# Side-chain changes in a minibinder against SigW

The target is the ECF RNA polymerase sigma factor SigW from Clostridia.

Target sequence: MSKNLIRSVKNGNADIAEKIVTENYESIYKYCYWKIGNGEEAQDITQEVFLRFMKNIDTYSDQGKPKAFLYTIAKNLCINWSKKHKVDCLDTATEILDLSASEMINQIPDKILLENLVKKLPIEQQEVIVLRYGHELKINEIAVIVGTSRFTVRYRIKLALSALKNKLSRSDFVEKEPRRQLT

Starting binder sequence: SRARRLLARWVRLAEETLRDAGKEEHQDLVDFFARELEENFEKIKKMGPYEAFRFFYRLFFKFLKRLAAR

Predicted structure:
């Protein structure tokens, strides 16, 4: 672990790690915030994501997929946080409801509507839609993060888009097919 | 505080790094890193999340360079 960090510094990989942190910090924070619904807890998890990335820099170098690696760590930490902090009594329920509406009031209305509709999808469909269109990840990266096949990821996206299309078609808005990115 | 816990987490990472490298005779490098974090703690508390992380990371990077040079 830490001998790998020292070797990485000697090989110049520390500069590459800093670039990866700088380029991905905000995206990881937004992902954690989406999962947790609490800004300070999302900040703590985000910091831990990048600390763990640093500890495992050599493993990442062998794979060449920094985003899939970072989001996998983030997902696992958010799941563990949710297990540790699950509460049946929900004083925070109002904050969760206000989170997407209040935070989005100054944003494009169609984006806010879409995010609210996504929240109503089954959780597995929510996750692939958020990763694909909110974070612009590639299908193969999403498959690694969620731990399934590329076929299953595409299938979940298709189901999610179909459900969203039906709701958007009822709003007088002409839906255009989302752009699919190739790796 | 959350900032205090984060500071402790970075120091723990530095200690783990020293130990795993088998360079325990250079504990002074970890102590220096920890002291720099402590001396800047009130400033760090006022930083935004990304700014604070970048400050921690830059000091940790300097620690790594010093340790690698030994």
């Amino acid at each position: 672990m830490s001998k790998n960090l020292i070797r990485s510094v000697k090989n110049g990989n520390a500069d590459i790690a800093e670039k990866i942190v700088t380029e991905n910090y905000e995206s990881i924070y937004k992902y954690c915030y989406w999962k947790i619904g609490n800004g300070e807890e999302a900040q703590d998890i985000t910091q831990e994501v990048f600390l763990r990335f640093m500890k495992n820099i050599d493993t990442y170098s062998d794979q060449g997929k920094p985003k899939a690696f970072l989001y996998t760590i983030a997902k696992n930490l958010c799941i563990n946080w949710s297990k540790k902090h699950k509460v049946d009594c929900l004083d925070t329920a109002t904050e969760i409801l206000d989170l997407s509406a209040s935070e989005m009031i100054n944003q494009i209305p169609d984006k806010i509507l879409l995010e609210n509709l996504v929240k109503k999808l089954p959780i597995e469909q929510q996750e692939v839609i958020v990763l694909r269109y909110g974070h612009e990840l590639k299908i193969n990266e999403i498959a690694v993060i969620v731990g399934t096949s590329r076929f299953t990821v595409r299938y979940r996206i298709k189901l999610a888009l179909s459900a969203l299309k039906n709701k958007l078609s009822r709003s007088d808005f002409v839906e255009k097919e989302p752009r699919r990115q190739l790796t | 505080s959350r900032a205090r816990r984060l500071l402790a987490r970075w120091v723990r990472l530095a200690e783990e790094t020293l130990r795993d490298a088998g360079k325990e005779e250079h504990q002074d490098l970890v102590d220096f890193f920890a002291r720099e974090l402590e001396e800047n703690f009130e400033k760090i508390k006022k930083m935004g999340p990304y700014e604070a992380f970048r400050f921690f990371y830059r000091l940790f990077f300097k620690f790594l360079k010093r340790l690698a040079a030994r």

Every structure here, and every gain, loss or tie in binding, is a computational estimate rather than a measurement.

## Arg9Ser

Once Arg9Ser is in place, the binder is predicted to bind about as before. In the binder's first helix, Arg9 forms a salt bridge with target Glu48 and rests against target Leu51. Serine loses the charge pair and only grazes the leucine, which suggests that these contacts add little net benefit. The template, meaning the best design so far, remains the starting sequence.

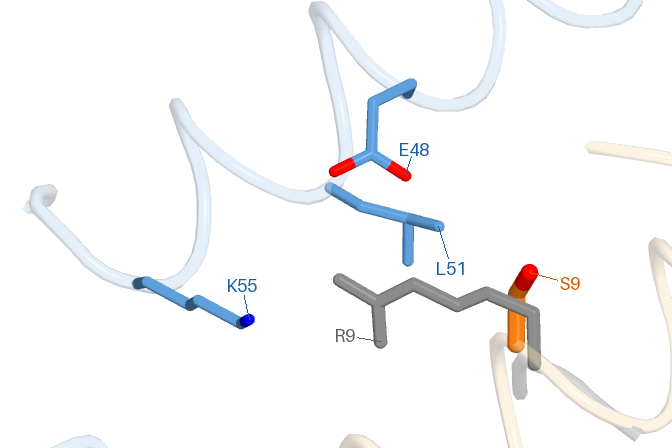
Arg9Ser, with the old side chain in gray, the new one in orange, and target Glu48, Leu51 and Lys55 in blue. Throughout, dashed lines are the polar contacts of just the one model drawn; the text follows the consensus of the predictions, so the two can differ.

## Asp20Thr

With Asp20Thr, the binder's modelled hold on the target is essentially unchanged. Asp20, in the first helix, touches target Ser2 and forms a hydrogen bond with it. Threonine keeps only the touch, so the bond appears dispensable, perhaps because water can replace it. The template keeps Asp20.

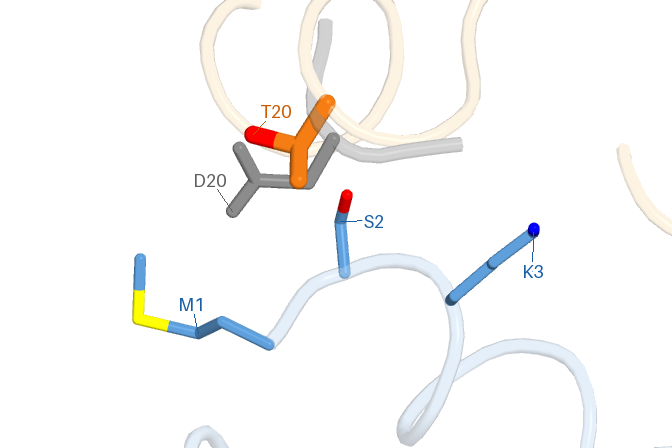
Asp20Thr beside target Met1, Ser2 and Lys3.

## Ala68Trp

Per the model, Ala68Trp probably impairs recognition of the target. Ala68, near the end of the binder's third helix, sits against target Lys10. Tryptophan may be too bulky there, but this candidate has no reliable predicted arrangement against which to check the idea. Alanine stays.

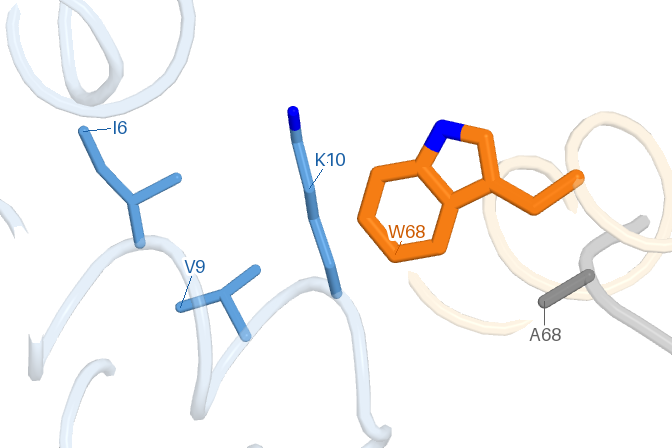
Ala68Trp with target Ile6, Val9 and Lys10.

## Arg5Lys

Once Arg5Lys is made, predicted binding stays about level. Arg5, in the first helix, forms a salt bridge with target Asp44, whereas the shorter lysine finds no lasting partner despite its matching charge. Exposed salt bridges often earn little because both charges are already well hydrated, which could explain the tie. The template keeps Arg5.

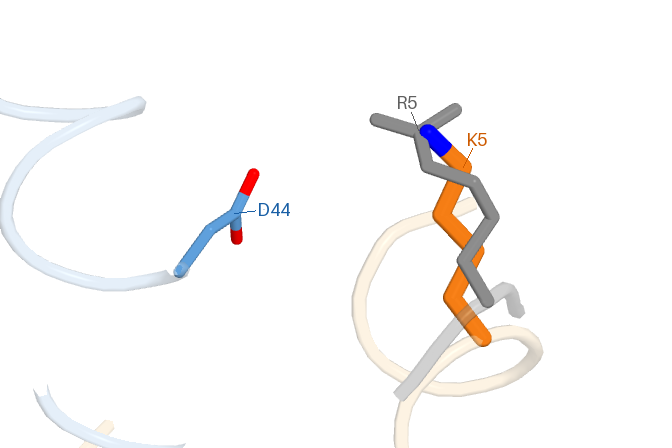
Arg5Lys with target Asp44.

## Leu6Met

With Leu6Met, the binder's predicted hold tightens. Both side chains lie against target Gln47 from the first helix, but binder Trp10 now also meets target Met54. Unbranched, flexible methionine may let this face of the helix settle more closely, so it pays to read the neighbors' contacts too. Met6 enters the template.

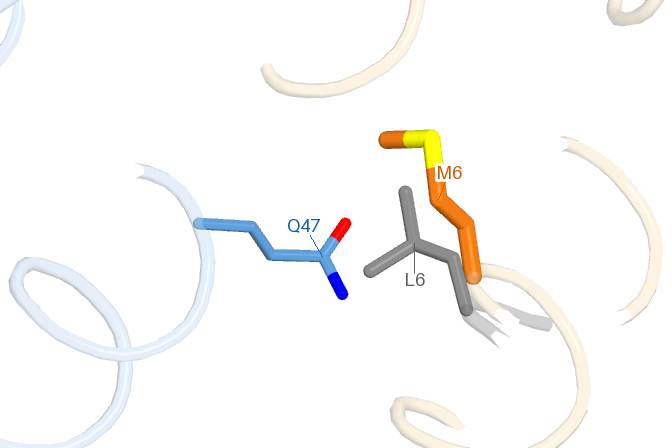
Leu6Met beside target Gln47.

## Leu67Met

According to the model, Leu67Met probably weakens recognition. Either residue reaches target Ile6 from the third helix, and binder Tyr57 even gains contact with target Ala17 and a hydrogen bond to the backbone of target Glu18. The contacts do not explain the decline. Leu67 stays.

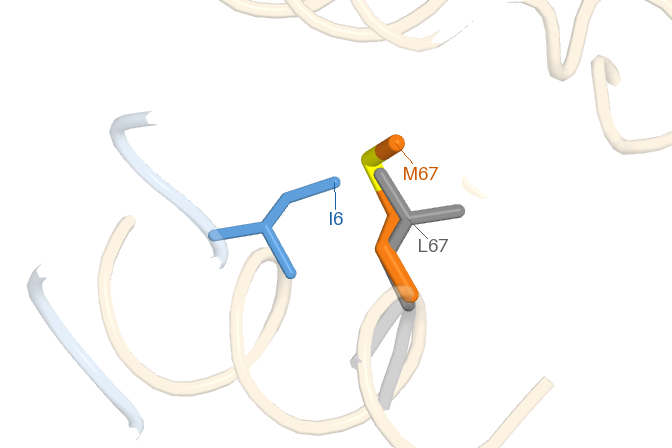
Leu67Met beside target Ile6.

## Asp20Thr on the Met6 template

Once Asp20Thr is added to the Met6 template, the binder is expected to bind much as it did. Threonine again replaces a hydrogen bond to target Ser2 with simple contact. A tie in both backgrounds strengthens the inference that this bond matters little, and the change is not carried forward.

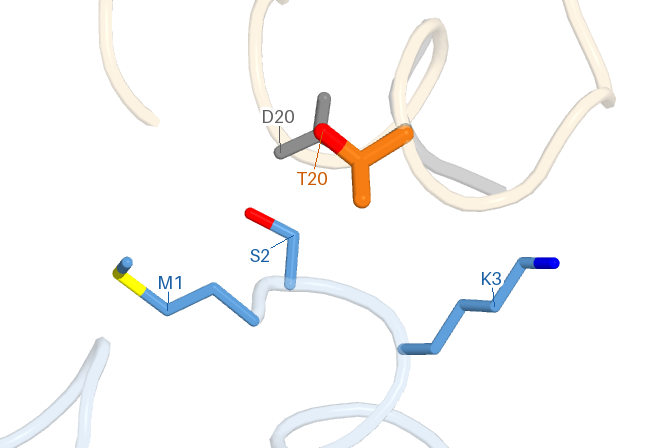
Asp20Thr with target Met1, Ser2 and Lys3.

## Phe61Tyr

With Phe61Tyr, the computed hold is about the same. Both rings lie against target Val9 and Ala14 from the third helix, and binder Thr17 picks up a contact with target Ile6. This small nonpolar patch seems content with either ring, with no evident use for the added hydroxyl. The template keeps Phe61.

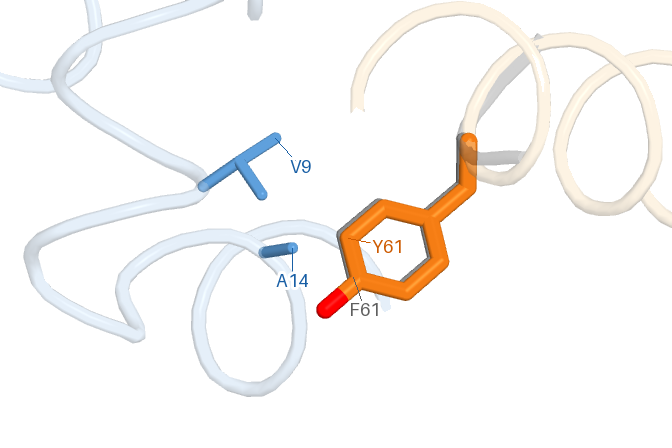
Phe61Tyr with target Val9 and Ala14.

## Tyr50Leu

Per the model, Tyr50Leu probably enhances recognition, and by a wide margin. Tyr50, early in the third helix, lies against target Thr22 and Tyr25 and forms a hydrogen bond with the threonine. Leucine keeps both contacts without the bond. Meanwhile, binder Phe53 gains contact with target Met54, and binder Tyr57 settles against target Ala14.

A plausible reading is that the smaller side chain lets the helix seat its other aromatic rings better, more than repaying the lost bond. Leu50 joins Met6 in the template.

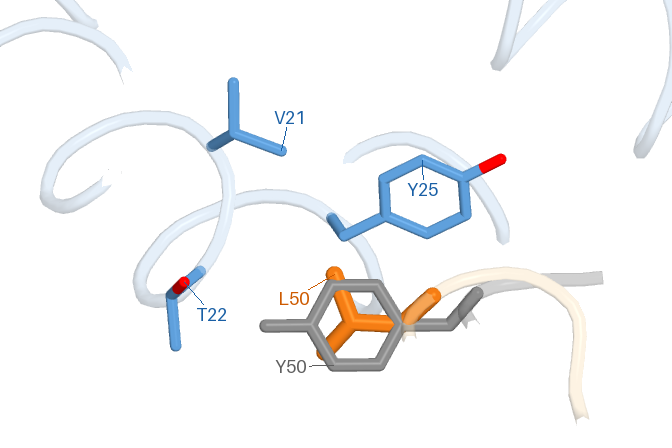
Tyr50Leu with target Val21, Thr22 and Tyr25.

## Met6Asn

Once Met6Asn is introduced, the binder is predicted to bind more loosely. Asparagine still touches target Gln47, but binder Phe53 loses target Leu51. Binder Pro49 gains target Tyr25, and binder Arg9 is no longer near the like charge of target Lys55, yet these apparently do not compensate. A short polar side chain probably supports this region less well than methionine, which stays.

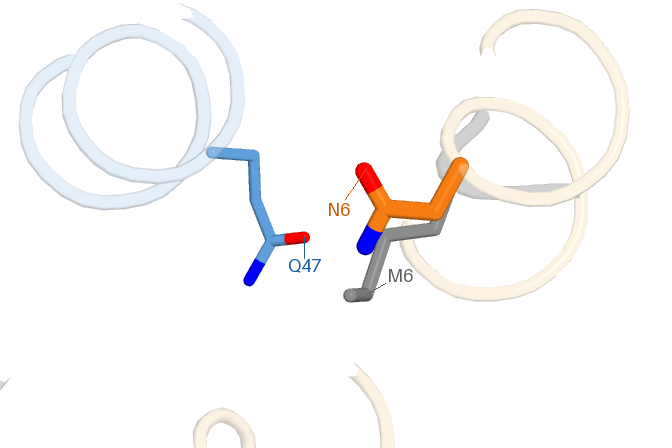
Met6Asn beside target Gln47.

## Pro49Val

With Pro49Val, the modelled hold loosens. Pro49, at the start of the third helix, rests on target Gln43. Valine keeps that contact and adds target Tyr25, but binder Phe53 parts from target Met54. Proline often suits a helix's first turn, and its rigidity may help position the residues that follow. The template retains it.

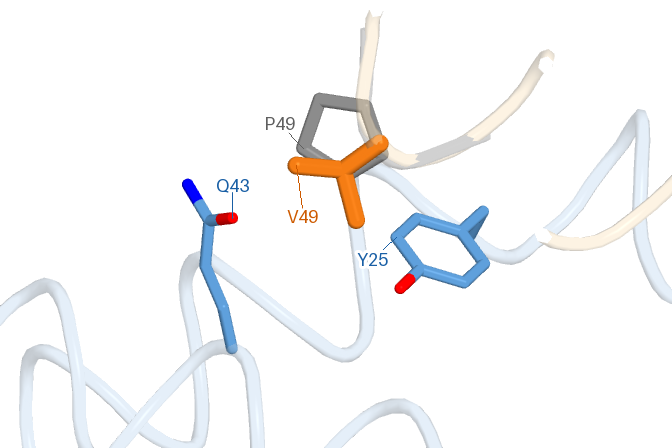
Pro49Val with target Tyr25 and Gln43.

## Leu13Phe

The model indicates that Leu13Phe probably improves recognition. From the first helix, Leu13 only brushes target Leu5, Leu51, Met54 and Lys55, whereas phenylalanine makes solid contact with the last three. The larger ring appears to fill space left open by leucine; even lysine offers it a nonpolar surface along its carbon chain.

Binder Arg9 also ceases to crowd the positive charge of target Lys55. The gain comes although binder Asp20 loses its hydrogen bond to target Ser2 and binder Leu50 loses contact with target Thr22. Phe13 enters the template alongside Met6 and Leu50.

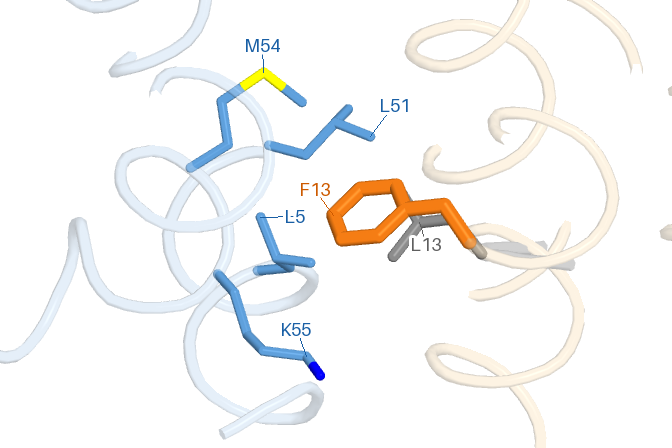
Leu13Phe with target Leu5, Leu51, Met54 and Lys55.

## Leu64Gly

Once Leu64Gly is made, computed binding is roughly as before. Leu64, in the third helix, covers target Leu5 and Val9, while glycine scarcely reaches the valine. Losing a hydrophobic side chain and placing glycine in a helix would often be costly. New contacts from binder Arg9 to target Gln47 and from binder Leu50 to target Thr22 may offset the loss, or this patch may contribute little. Leu64 stays.

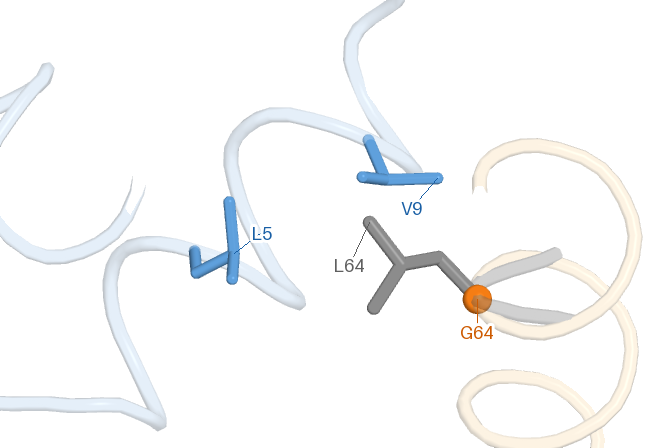
Leu64Gly with target Leu5 and Val9.

## Phe13Val

With Phe13Val, the predicted hold loosens sharply. The ring's contacts with target Leu51, Met54 and Lys55 shrink to a glancing touch on Leu51. Binder Trp10 loses its hydrogen bond to target Gln47, and binder Arg5 and Phe53 no longer lie against target Asp44 and Leu51, respectively. Binder Arg9 again approaches the like-charged target Lys55.

Although binder Pro49 gains target Tyr25, valine seems too short to fill the site, unsettling its neighbors as well. The template keeps Phe13.

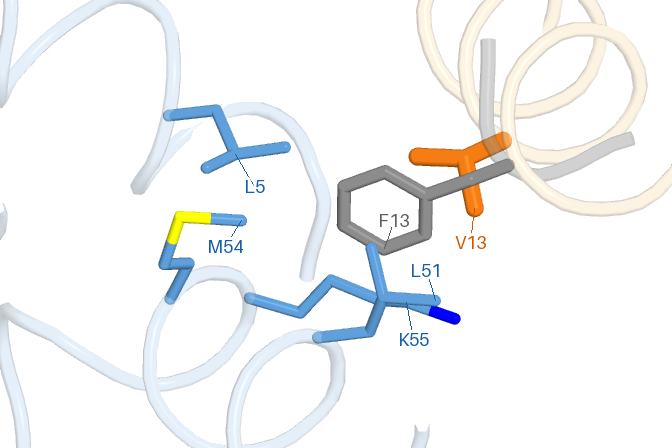
Phe13Val with target Leu5, Leu51, Met54 and Lys55.

## Phe13Ala

Per the model, Phe13Ala probably impairs recognition severely. Alanine likewise gives up the ring's contacts and only skims target Leu51. Hydrogen bonds from binder Trp10 to target Gln47 and from binder Arg54 to target Thr22 disappear, though binder Pro49 and Leu50 gain target Tyr25 and Thr22, respectively.

Alanine favors helices much more than valine does, so their shared decline points to missing bulk as the likely cause. Phe13 stays.

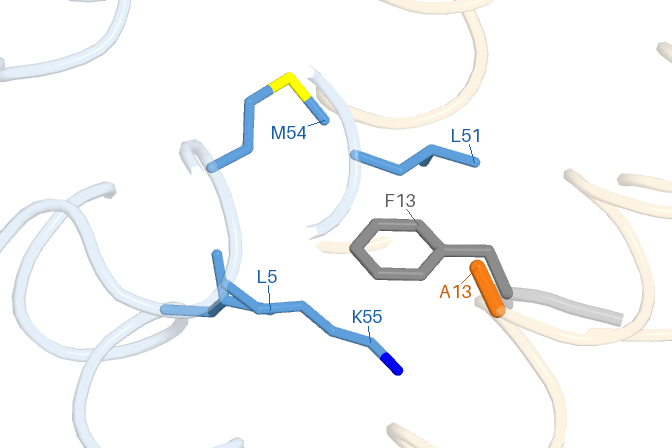
Phe13Ala with target Leu5, Leu51, Met54 and Lys55.

## Leu67Phe

Once Leu67Phe is in place, the binder is expected to bind about as before. Phenylalanine takes over leucine's contact with target Ile6. Binder Arg9, Leu50 and Arg58 come to rest against target Gln47, Thr22 and Glu18, respectively, while binder Trp10 loses its hydrogen bond to target Gln47. These shifts may cancel out, and the template keeps Leu67.

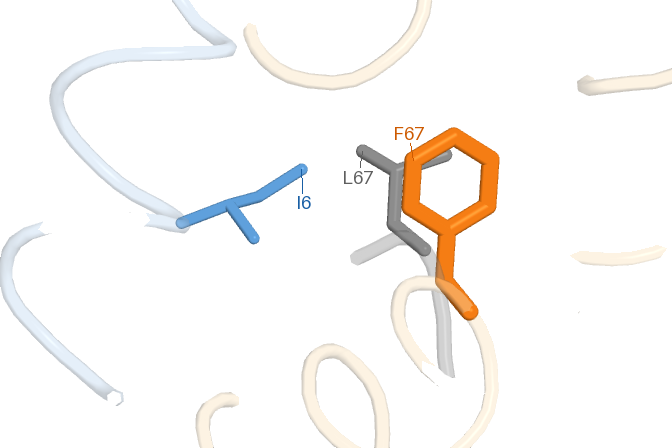
Leu67Phe beside target Ile6.

## Leu67Trp

With Leu67Trp, the computed hold loosens. Tryptophan still meets target Ile6, and binder Trp10 loses its hydrogen bond to target Gln47. Phenylalanine lost that bond too and tied, so the bond alone is an incomplete explanation; tryptophan may suffer from bringing no compensating contacts. Since methionine also fared worse, shape seems to matter here beyond hydrophobicity. Leu67 stays.

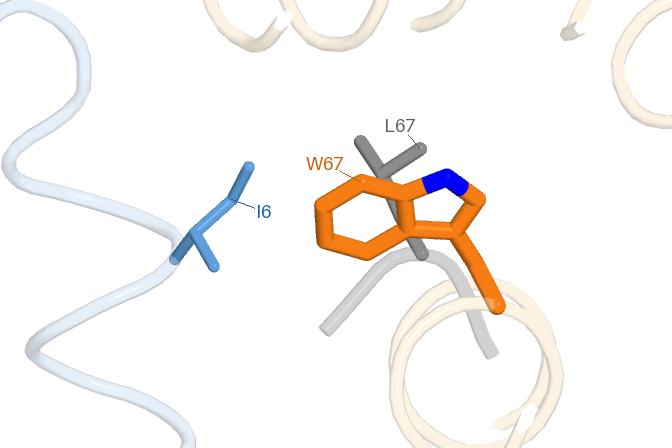
Leu67Trp beside target Ile6.

## Leu6Met+Leu13Phe+Tyr50Leu

The best design overall carries Leu6Met+Leu13Phe+Tyr50Leu. It is predicted to bind far better than the starting sequence, and its interface is modelled with confidence.

Final binder sequence: SRARRMLARWVRFAEETLRDAGKEEHQDLVDFFARELEENFEKIKKMGPLEAFRFFYRLFFKFLKRLAAR

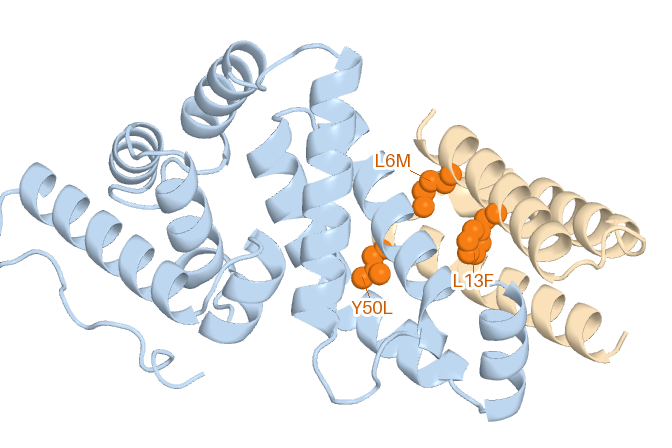
The whole final complex, with the target in pale blue, the binder in pale orange, and binder Met6, Phe13 and Leu50 as orange spheres.

## What SigW wants from a binder

The predictions favor a well-filled nonpolar interface around target Leu51 and Met54. In the binder's first helix, that means a large ring at position 13, with phenylalanine ahead of leucine and far ahead of valine or alanine. Binder Trp10 shares this patch, and at position 6 methionine outranks leucine and asparagine against target Gln47.

In the third helix, the predictions favor proline over valine at 49 and leucine over tyrosine at 50. Both preferences accompany contact between binder Phe53 and target Met54. Binder Tyr57 and Phe60 also meet that methionine, though none of these three rings is varied, so their importance is inferred from structure alone. Position 61 accepts phenylalanine or tyrosine, and 67 accepts leucine or phenylalanine.

The polar contacts of binder Arg5, Arg9 and Asp20, and the side chain of Leu64, each appear dispensable when changed singly. The choices to avoid, by these predictions, are above all small residues at 13, along with asparagine at 6, valine at 49, tyrosine at 50, methionine or tryptophan at 67, and tryptophan at 68.